Biochemist: The target is the endoribonuclease YbeY from the Terrabacteria group: MKQMENSFVEINRKFLNIIKPQIIKNCAMASLDIGSKSKCKETISISVITKSKMVELNKQFLQENHPTDVLAFPYSENWFFGRPVKNTKRDGEQKNHLGDIFLCFPIVEEQSKTLNTGLNLEINIMVAHGTLHLLGYDHETSDDQKEMIEKTVEIIKHLKLDHIKAKLSLEKRNE

The starting nanobody, numbered sequentially along its chain, is: DVQLQASGGGSVQAGGSLRLSCVASQNLSLLKSLGWYRQVPGSQRERVALILRNFILYAGSVEGRFTISRDNAKNSIYLQMNNLKPEDSAVYYCRAAGRRSYWGQGTQVTVSS

Predicted starting complex, target first:
């Protein structure tokens, strides 16, 4: 089964020599598989964009005039911590769209240096974070935050990345 | 369910233009994400253009040459393709997404050098 069919990745031309689309696709696939507590056939899209595009997006949707590292737009309100909340009819080959994720590369790059995670790890953390949000995870309580951190670390470990560094960094940034 | 019918493909010389149309069976204004994708045989489908409300994003390979638009009154999505190149040859698919994702059947674009 080609799991790559569950994600659509577009990277701004400025960053194509720095970020391989396959890295993002692999992380999205792992996040859907690990974050979902039932088989997830939904699609997601991930766009790596510039600061100016993120500012435009924030202004239009959140009425904020500054960029952020990642923004996720869920199109299904029926997910709760990896489980669909309501029965949604699907035909066998039609896939529902879970949502869209936008990554602001310059901010993620700056963040990777400030947090000492390195670019590759930070990108994977951001993709996992965005995908888990589309699956209904949040961090409104300390228990919810812990669950989201644990799922993110599990994804990072599955991808054979430095999950110990990821755990320490995630716990510190959420204090 | 939403049905999407794509049209407007064809053969054109390099440097030429084509306009693709995609007509939806239901009200497009209720769908949050509209886009055009393309696929050559043996490759994964790639996104060419996206509309998210009023936010528009293009693939770098087509930016400045292609324009996505919609006409909610006609339940239609368009892709104006100018200055076409042989590497633009592909089957083009429209997509509309909200809670569910819907695809058109595709329309072939062939650009000869």
């Amino acid at each position: 089964m080609k799991q790559m069919e569950n994600s659509f990745v577009e990277i701004n031309r400025k960053f194509l020599n720095i970020i391989k689309p396959q890295i993002i696709k692999n992380c999205a696939m792992a996040s859907l598989d690990i974050g979902s507590k039932s088989k997830c056939k939904e699609t997601i899209s991930i766009s790596v964009i510039t600061k100016s595009k993120m500012v435009e997006l924030n202004k239009q949707f959140l009425q904020e005039n500054h960029p952020t590292d990642v923004l996720a737009f869920p199109y299904s309100e029926n997910w709760f911590f990896g489980r669909p909340v309501k029965n949604t009819k699907r035909d066998g080959e039609q896939k529902n769209h879970l949502g869209d994720i936008f990554l602001c590369f310059p901010i993620v790059e700056e963040q990777s240096k400030t947090l000492n995670t390195g670019l590759n790890l930070e990108i994977n953390i951001m993709v996992a974070h965005g995908t888990l949000h589309l699956l209904g995870y949040d961090h409104e309580t300390s228990d919810d935050q812990k669950e989201m951190i644990e799922k993110t670390v599990e994804i990072i470990k599955h991808l054979k990345l430095d999950h110990i560094k990821a755990k320490l960094s995630l716990e510190k940034r959420n204090e | 369910d939403v049905q999407l019918q794509a049209s407007g493909g064809g053969s054109v010389q390099a440097g030429g233009s084509l306009r693709l149309s995609c007509v939806a069976s239901q009200n497009l204004s209720l769908l949050k994400s509209l886009g055009w994708y393309r696929q050559v045989p043996g490759s994964q489908r790639e996104r060419v253009a996206l509309i998210l409300r009023n936010f528009i994003l293009y693939a770098g390979s087509v930016e400045g040459r292609f324009t996505i638009s919609r006409d909610n009154a006609k339940n239609s999505i368009y892709l104006q393709m100018n200055n076409l190149k042989p590497e633009d040859s592909a089957v083009y698919y429209c997509r509309a997404a909200g809670r569910r994702s819907y695809w058109g059947q595709g329309t072939q674009v062939t650009v000869s050098s």

Structural biologist: Every structure and outcome here is computed, with no experimental confirmation.

Biochemist: With leucine 52 to tyrosine in CDR2, is the nanobody predicted to bind less well than the starting design?

Structural biologist: Yes, far less well. Leu52 nestles among the target's Phe61, Phe73, Tyr75 and Phe102, whereas the variant has no reliable placement. That aromatic cluster may lack room for a ring and hydroxyl.

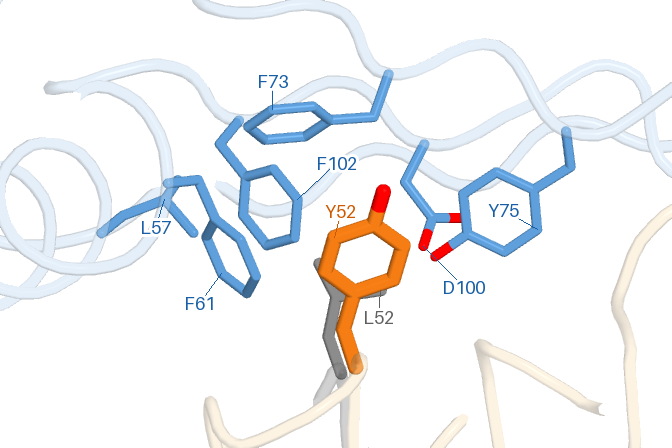
Leucine 52 to tyrosine near the target's Phe61, Phe73, Tyr75 and Phe102, with the old side chain gray, the new one orange and target residues blue. Each close-up shows one of several predicted models, with close polar atoms joined by dashes; the description keeps to bonds found in a majority of the models.

Biochemist: What's the predicted outcome of alanine 97 to lysine in CDR3?

Structural biologist: A large reduction in binding. Ala97 rests against the target's His97, probably too closely to admit a long, charged chain. No dependable complex emerges.

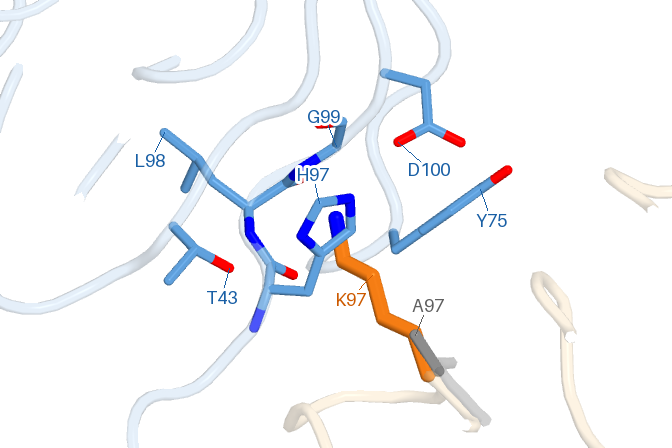
Alanine 97 to lysine, overlaid on the earlier pose near the target's Thr43, Tyr75 and His97.

Biochemist: True or false: arginine 100 to tyrosine, in CDR3, is expected to outperform the starting design.

Structural biologist: True, and it becomes the working design. Both side chains lie against the target's Asn96, which may prefer an uncharged neighbor. The binder's Ser101 also gains contact with that residue and target His97, while binder Ser33 gains a hydrogen bond to target Asp100.

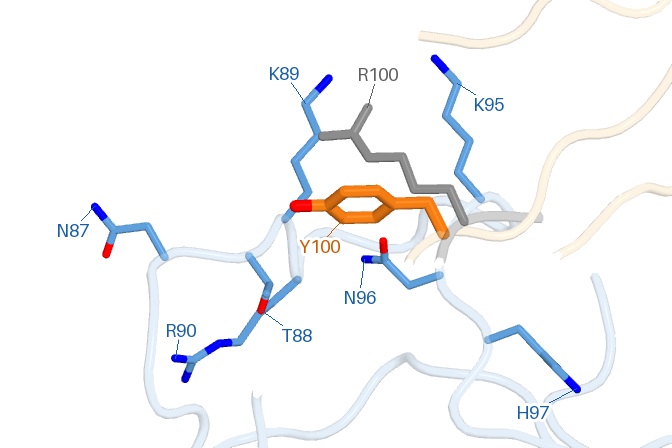
Arginine 100 to tyrosine beside the target's Lys95, Asn96 and His97.

Biochemist: Does asparagine 54 to tryptophan, in CDR2, tighten or loosen predicted binding?

Structural biologist: It loosens it greatly. Asn54 only grazes the target's Gln60, yet the tryptophan variant has no trustworthy pose. The bulky ring might crowd the target's helix or distort CDR2.

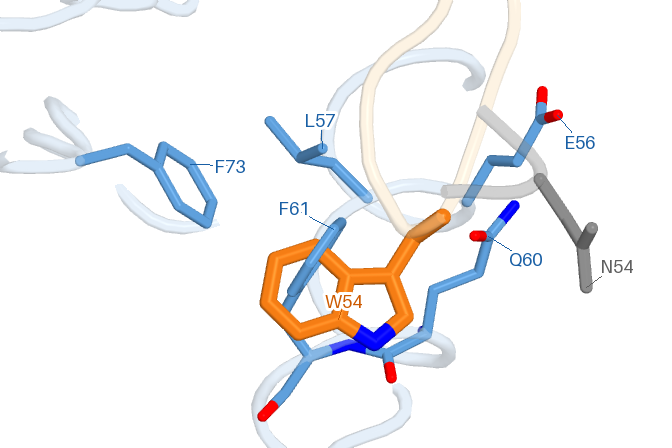
Asparagine 54 to tryptophan, overlaid on the earlier pose near the target's Gln60 and Phe61.

Biochemist: Tyrosine 100 to leucine: good or bad for binding?

Structural biologist: Neither; predicted binding holds steady, and tyrosine stays. Leucine still meets the target's Asn96, so a ring seems unnecessary. Some contacts elsewhere disappear at no evident cost, including binder Ser33's bond to target Asp100.

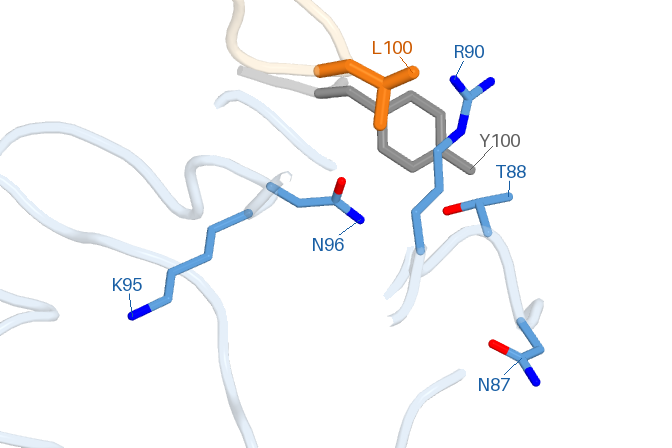
Tyrosine 100 to leucine beside the target's Lys95 and Asn96.

Biochemist: Is the variant with leucine 57 to phenylalanine, in CDR2, predicted to bind less well than the working design?

Structural biologist: Yes, much less well. The binder's Leu57 fits against the target's Ile49 and Lys53, but phenylalanine leaves the docking uncertain. Both are hydrophobic, so size or shape is the likely problem.

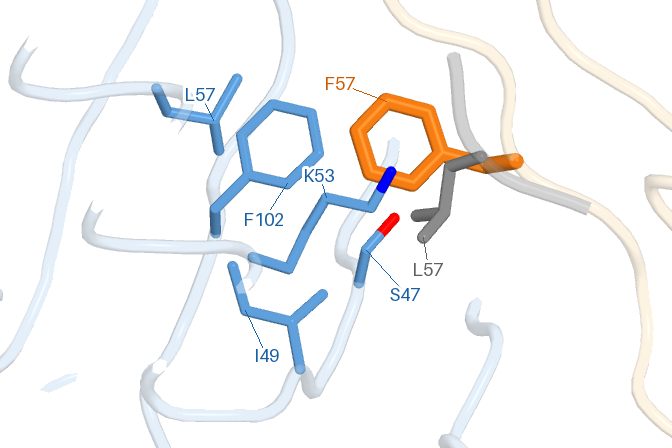
Leucine 57 to phenylalanine near the target's Ile49, Lys53 and Phe102.

Biochemist: What's the predicted outcome of leucine 52 to arginine together with tyrosine 100 to methionine?

Structural biologist: A steep drop, with no credible pose. I suspect the arginine, which would bring charge and length into the target's aromatic cluster, while binder position 100 tolerates leucine against target Asn96. Still, neither mutation is tested alone.

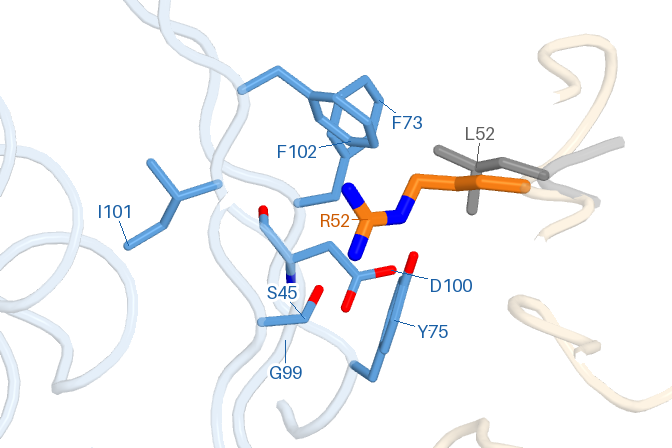
Leucine 52 to arginine, overlaid on the earlier pose near the target's Phe73, Tyr75 and Phe102.

Biochemist: True or false: phenylalanine 55 to serine, in CDR2, is expected to outperform the working design.

Structural biologist: False, it falls far short. Phe55 lies against the target's helical Lys53, Glu56 and Leu57 and the strand residue Phe102, and its backbone hydrogen-bonds to target Gln60. Small, polar serine presumably cannot fill that space, and the variant finds no convincing position.

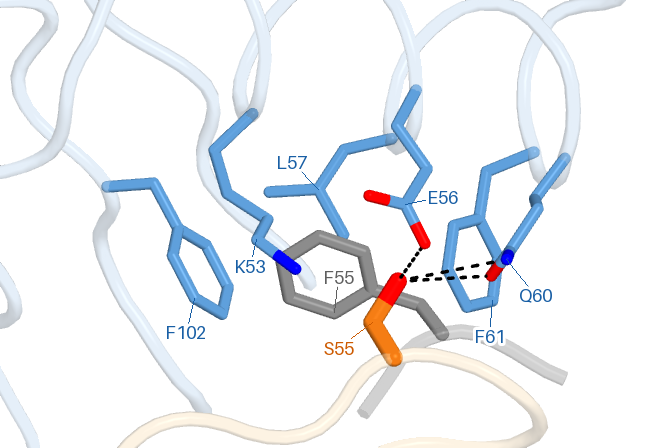
Phenylalanine 55 to serine near the target's Lys53, Glu56, Leu57 and Phe102.

Biochemist: Does phenylalanine 55 to tyrosine make predicted binding tighter or looser?

Structural biologist: Much looser, again without a reliable complex. Only a hydroxyl is added, so the space beside the target's Leu57 and Phe102 may be too snug or too nonpolar for it.

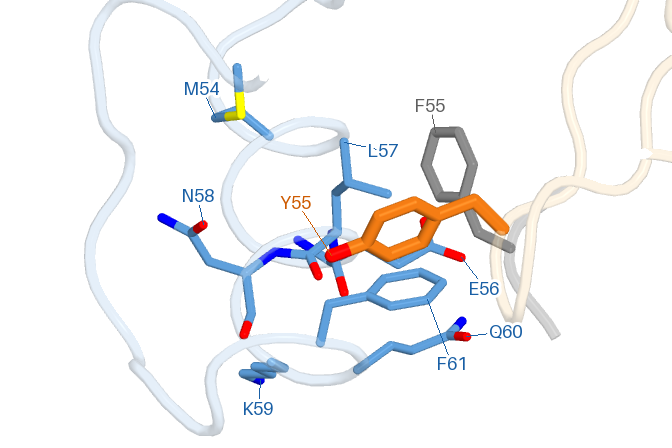
Phenylalanine 55 to tyrosine, overlaid on the earlier pose near the target's Glu56, Leu57 and Gln60.

Biochemist: Tyrosine 58 to lysine, in CDR2: good or bad?

Structural biologist: Bad; predicted binding drops. Tyr58 just brushes the target's Glu10, and lysine makes no lasting contact despite the opposite charge. Binder Ser101 also loses touch with target Asn96, but the contacts don't clearly explain the decline.

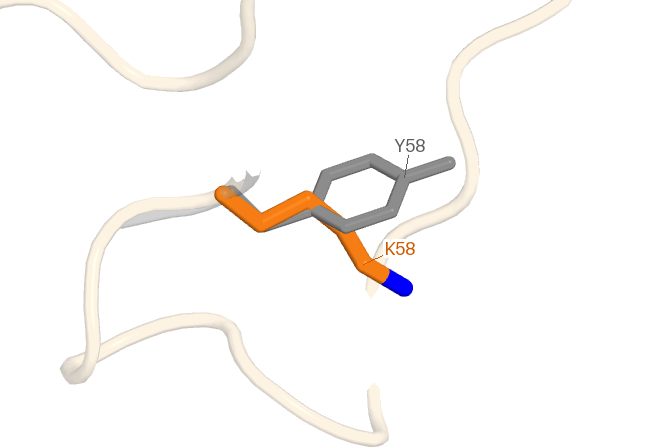
Tyrosine 58 to lysine, with no target residue close enough to draw.

Biochemist: With phenylalanine 55 to leucine, is the nanobody predicted to bind less well?

Structural biologist: Yes, far less well, and its placement is uncertain. Leucine keeps the hydrophobicity but loses the flat ring. Taken with serine and tyrosine, this suggests the target's helix and Phe102 need phenylalanine's particular shape.

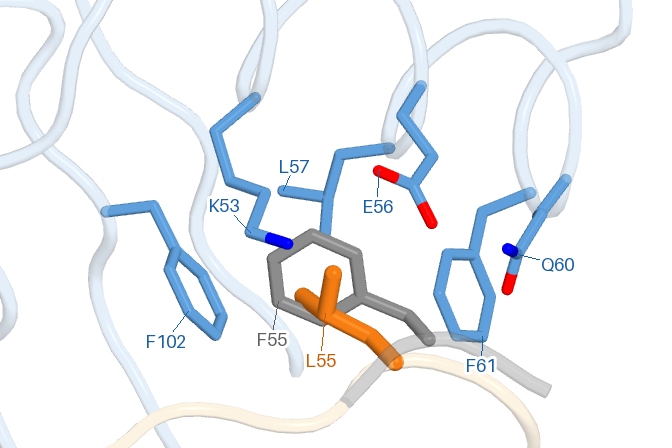
Phenylalanine 55 to leucine near the target's Lys53, Glu56, Leu57 and Phe102.

Biochemist: What's the predicted outcome of leucine 52 to glutamate?

Structural biologist: A large reduction, with no dependable docking. Burying a carboxylate among the target's aromatic rings is probably costly. Every replacement tried here is more polar than leucine, which points to a hydrophobic site.

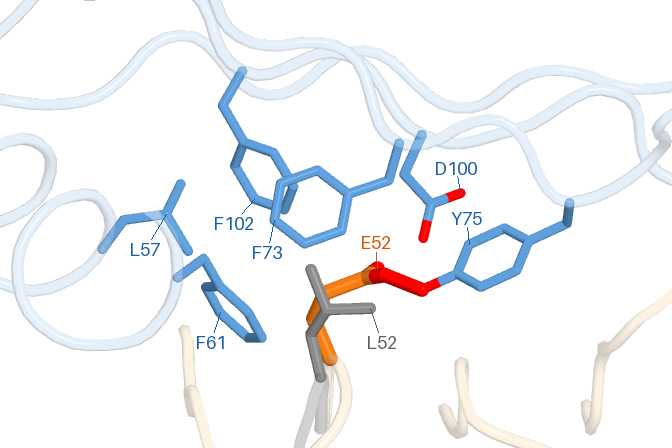
Leucine 52 to glutamate near the target's Phe61, Phe73, Tyr75 and Phe102.

Biochemist: True or false: serine 101 to aspartate, in CDR3, is expected to outperform the working design.

Structural biologist: True, and it is carried forward. Serine touches the target's Asn96 and His97. Aspartate instead packs against and hydrogen-bonds to the target's Thr43, keeping the backbone bond to target Lys95. A carboxylate is a good acceptor for threonine's hydroxyl, which may explain the gain. Nearby, binder Arg95 trades target Thr43 and His97 for Phe8, while binder Leu57 reaches target Phe102.

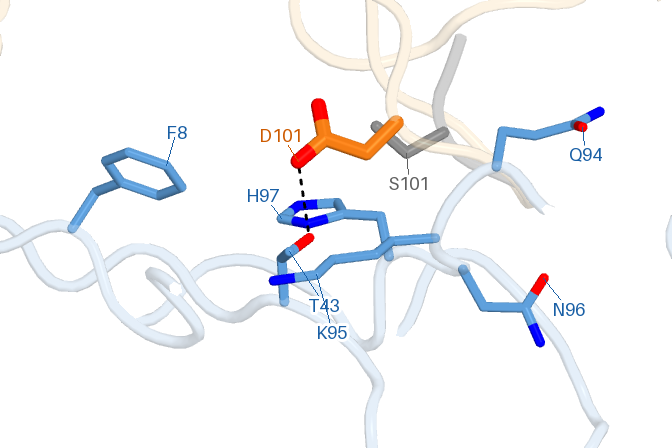
Serine 101 to aspartate near the target's Thr43, Lys95, Asn96 and His97.

Biochemist: Do leucine 50 to methionine in CDR2 and glycine 98 to asparagine in CDR3 together tighten or loosen predicted binding?

Structural biologist: They loosen it. Methionine still meets the target's Phe102, and asparagine, like glycine, only skims target Tyr75 and His97. Elsewhere, binder Ser33 switches its hydrogen bond from target Asp100 to Tyr75, which also gains binder Ala97 but loses binder Leu52. The binder's Leu57 loses target Phe102. Poorer hydrophobic packing may be responsible, though neither mutation can be singled out.

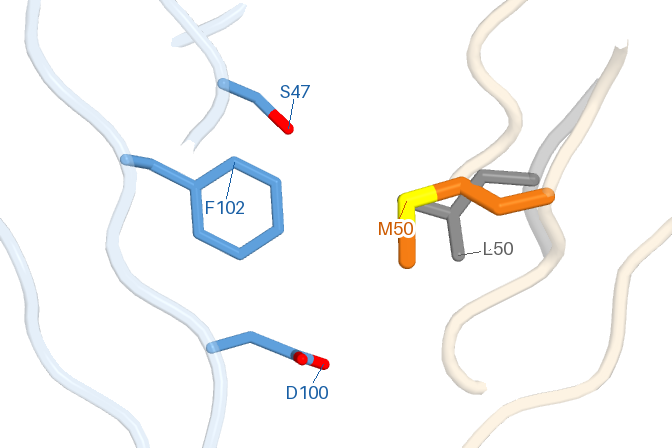
Leucine 50 to methionine near the target's Ser47, Asp100 and Phe102.

Biochemist: Lysine 32 to phenylalanine in CDR1, with arginine 99 to serine in CDR3: good or bad?

Structural biologist: Good; predicted affinity rises, and both join the working design. Lys32 touches the target's Tyr75, but phenylalanine has no steady partner. Ser99 gives up arginine's contact with target Thr88 and keeps the backbone bond to target His97. These mostly lost contacts don't explain the improvement. Shedding positive charge beside a lysine-rich target might help, but the mutations' effects can't be separated.

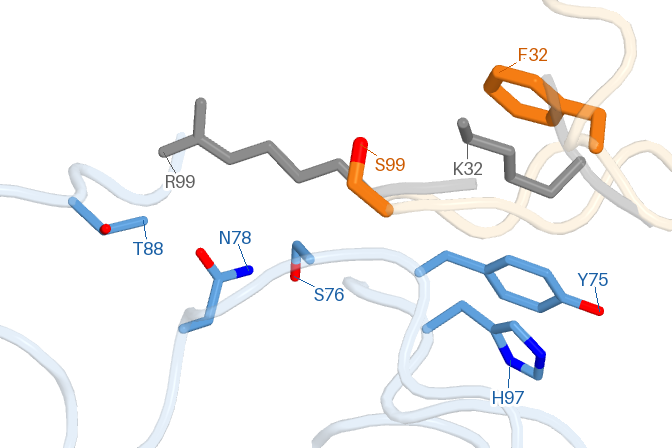
Arginine 99 to serine and lysine 32 to phenylalanine near the target's Tyr75, Thr88 and His97.

Biochemist: With leucine 31 to glycine, in CDR1, is the nanobody predicted to bind less well?

Structural biologist: No, about as well, so leucine stays. Either residue makes only glancing contact with the target's Tyr75, suggesting this side chain contributes little.

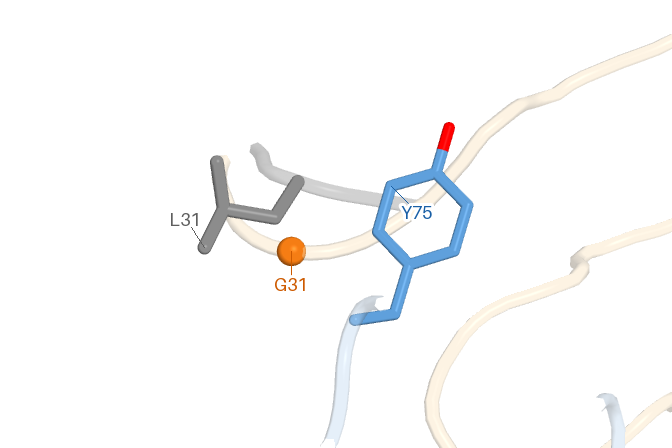
Leucine 31 to glycine near the target's Tyr75.

Biochemist: Which design comes out best?

Structural biologist: The one carrying Phe32, Ser99, Tyr100 and Asp101. It has a confidently modelled interface and is predicted to bind far better than the start: DVQLQASGGGSVQAGGSLRLSCVASQNLSLLFSLGWYRQVPGSQRERVALILRNFILYAGSVEGRFTISRDNAKNSIYLQMNNLKPEDSAVYYCRAAGSYDYWGQGTQVTVSS

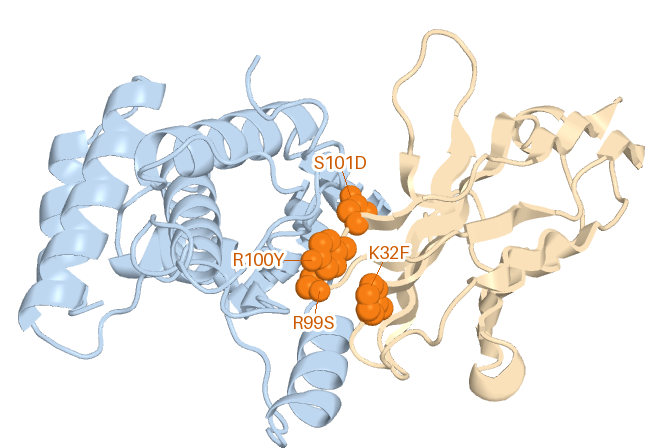
The final complex, with the target pale blue, the binder pale orange and side chains that differ from the start as orange spheres.

Biochemist: What does this target want from a binder?

Structural biologist: The predictions favor a closely fitted hydrophobic CDR2: Leu52 in the target's aromatic cluster, Phe55 between its helix and Phe102, and Leu57 against its Ile49 and Lys53. In CDR3, they favor a small residue at 97, tyrosine or leucine at 100 against target Asn96, and aspartate at 101 to bond with target Thr43. Phe32 and Ser99 are supported only as a pair.

They disfavor polar or charged residues at binder position 52, even conservative swaps at 55, bulky rings at 54 or 57, lysine at 58 or 97, and methionine 50 combined with asparagine 98.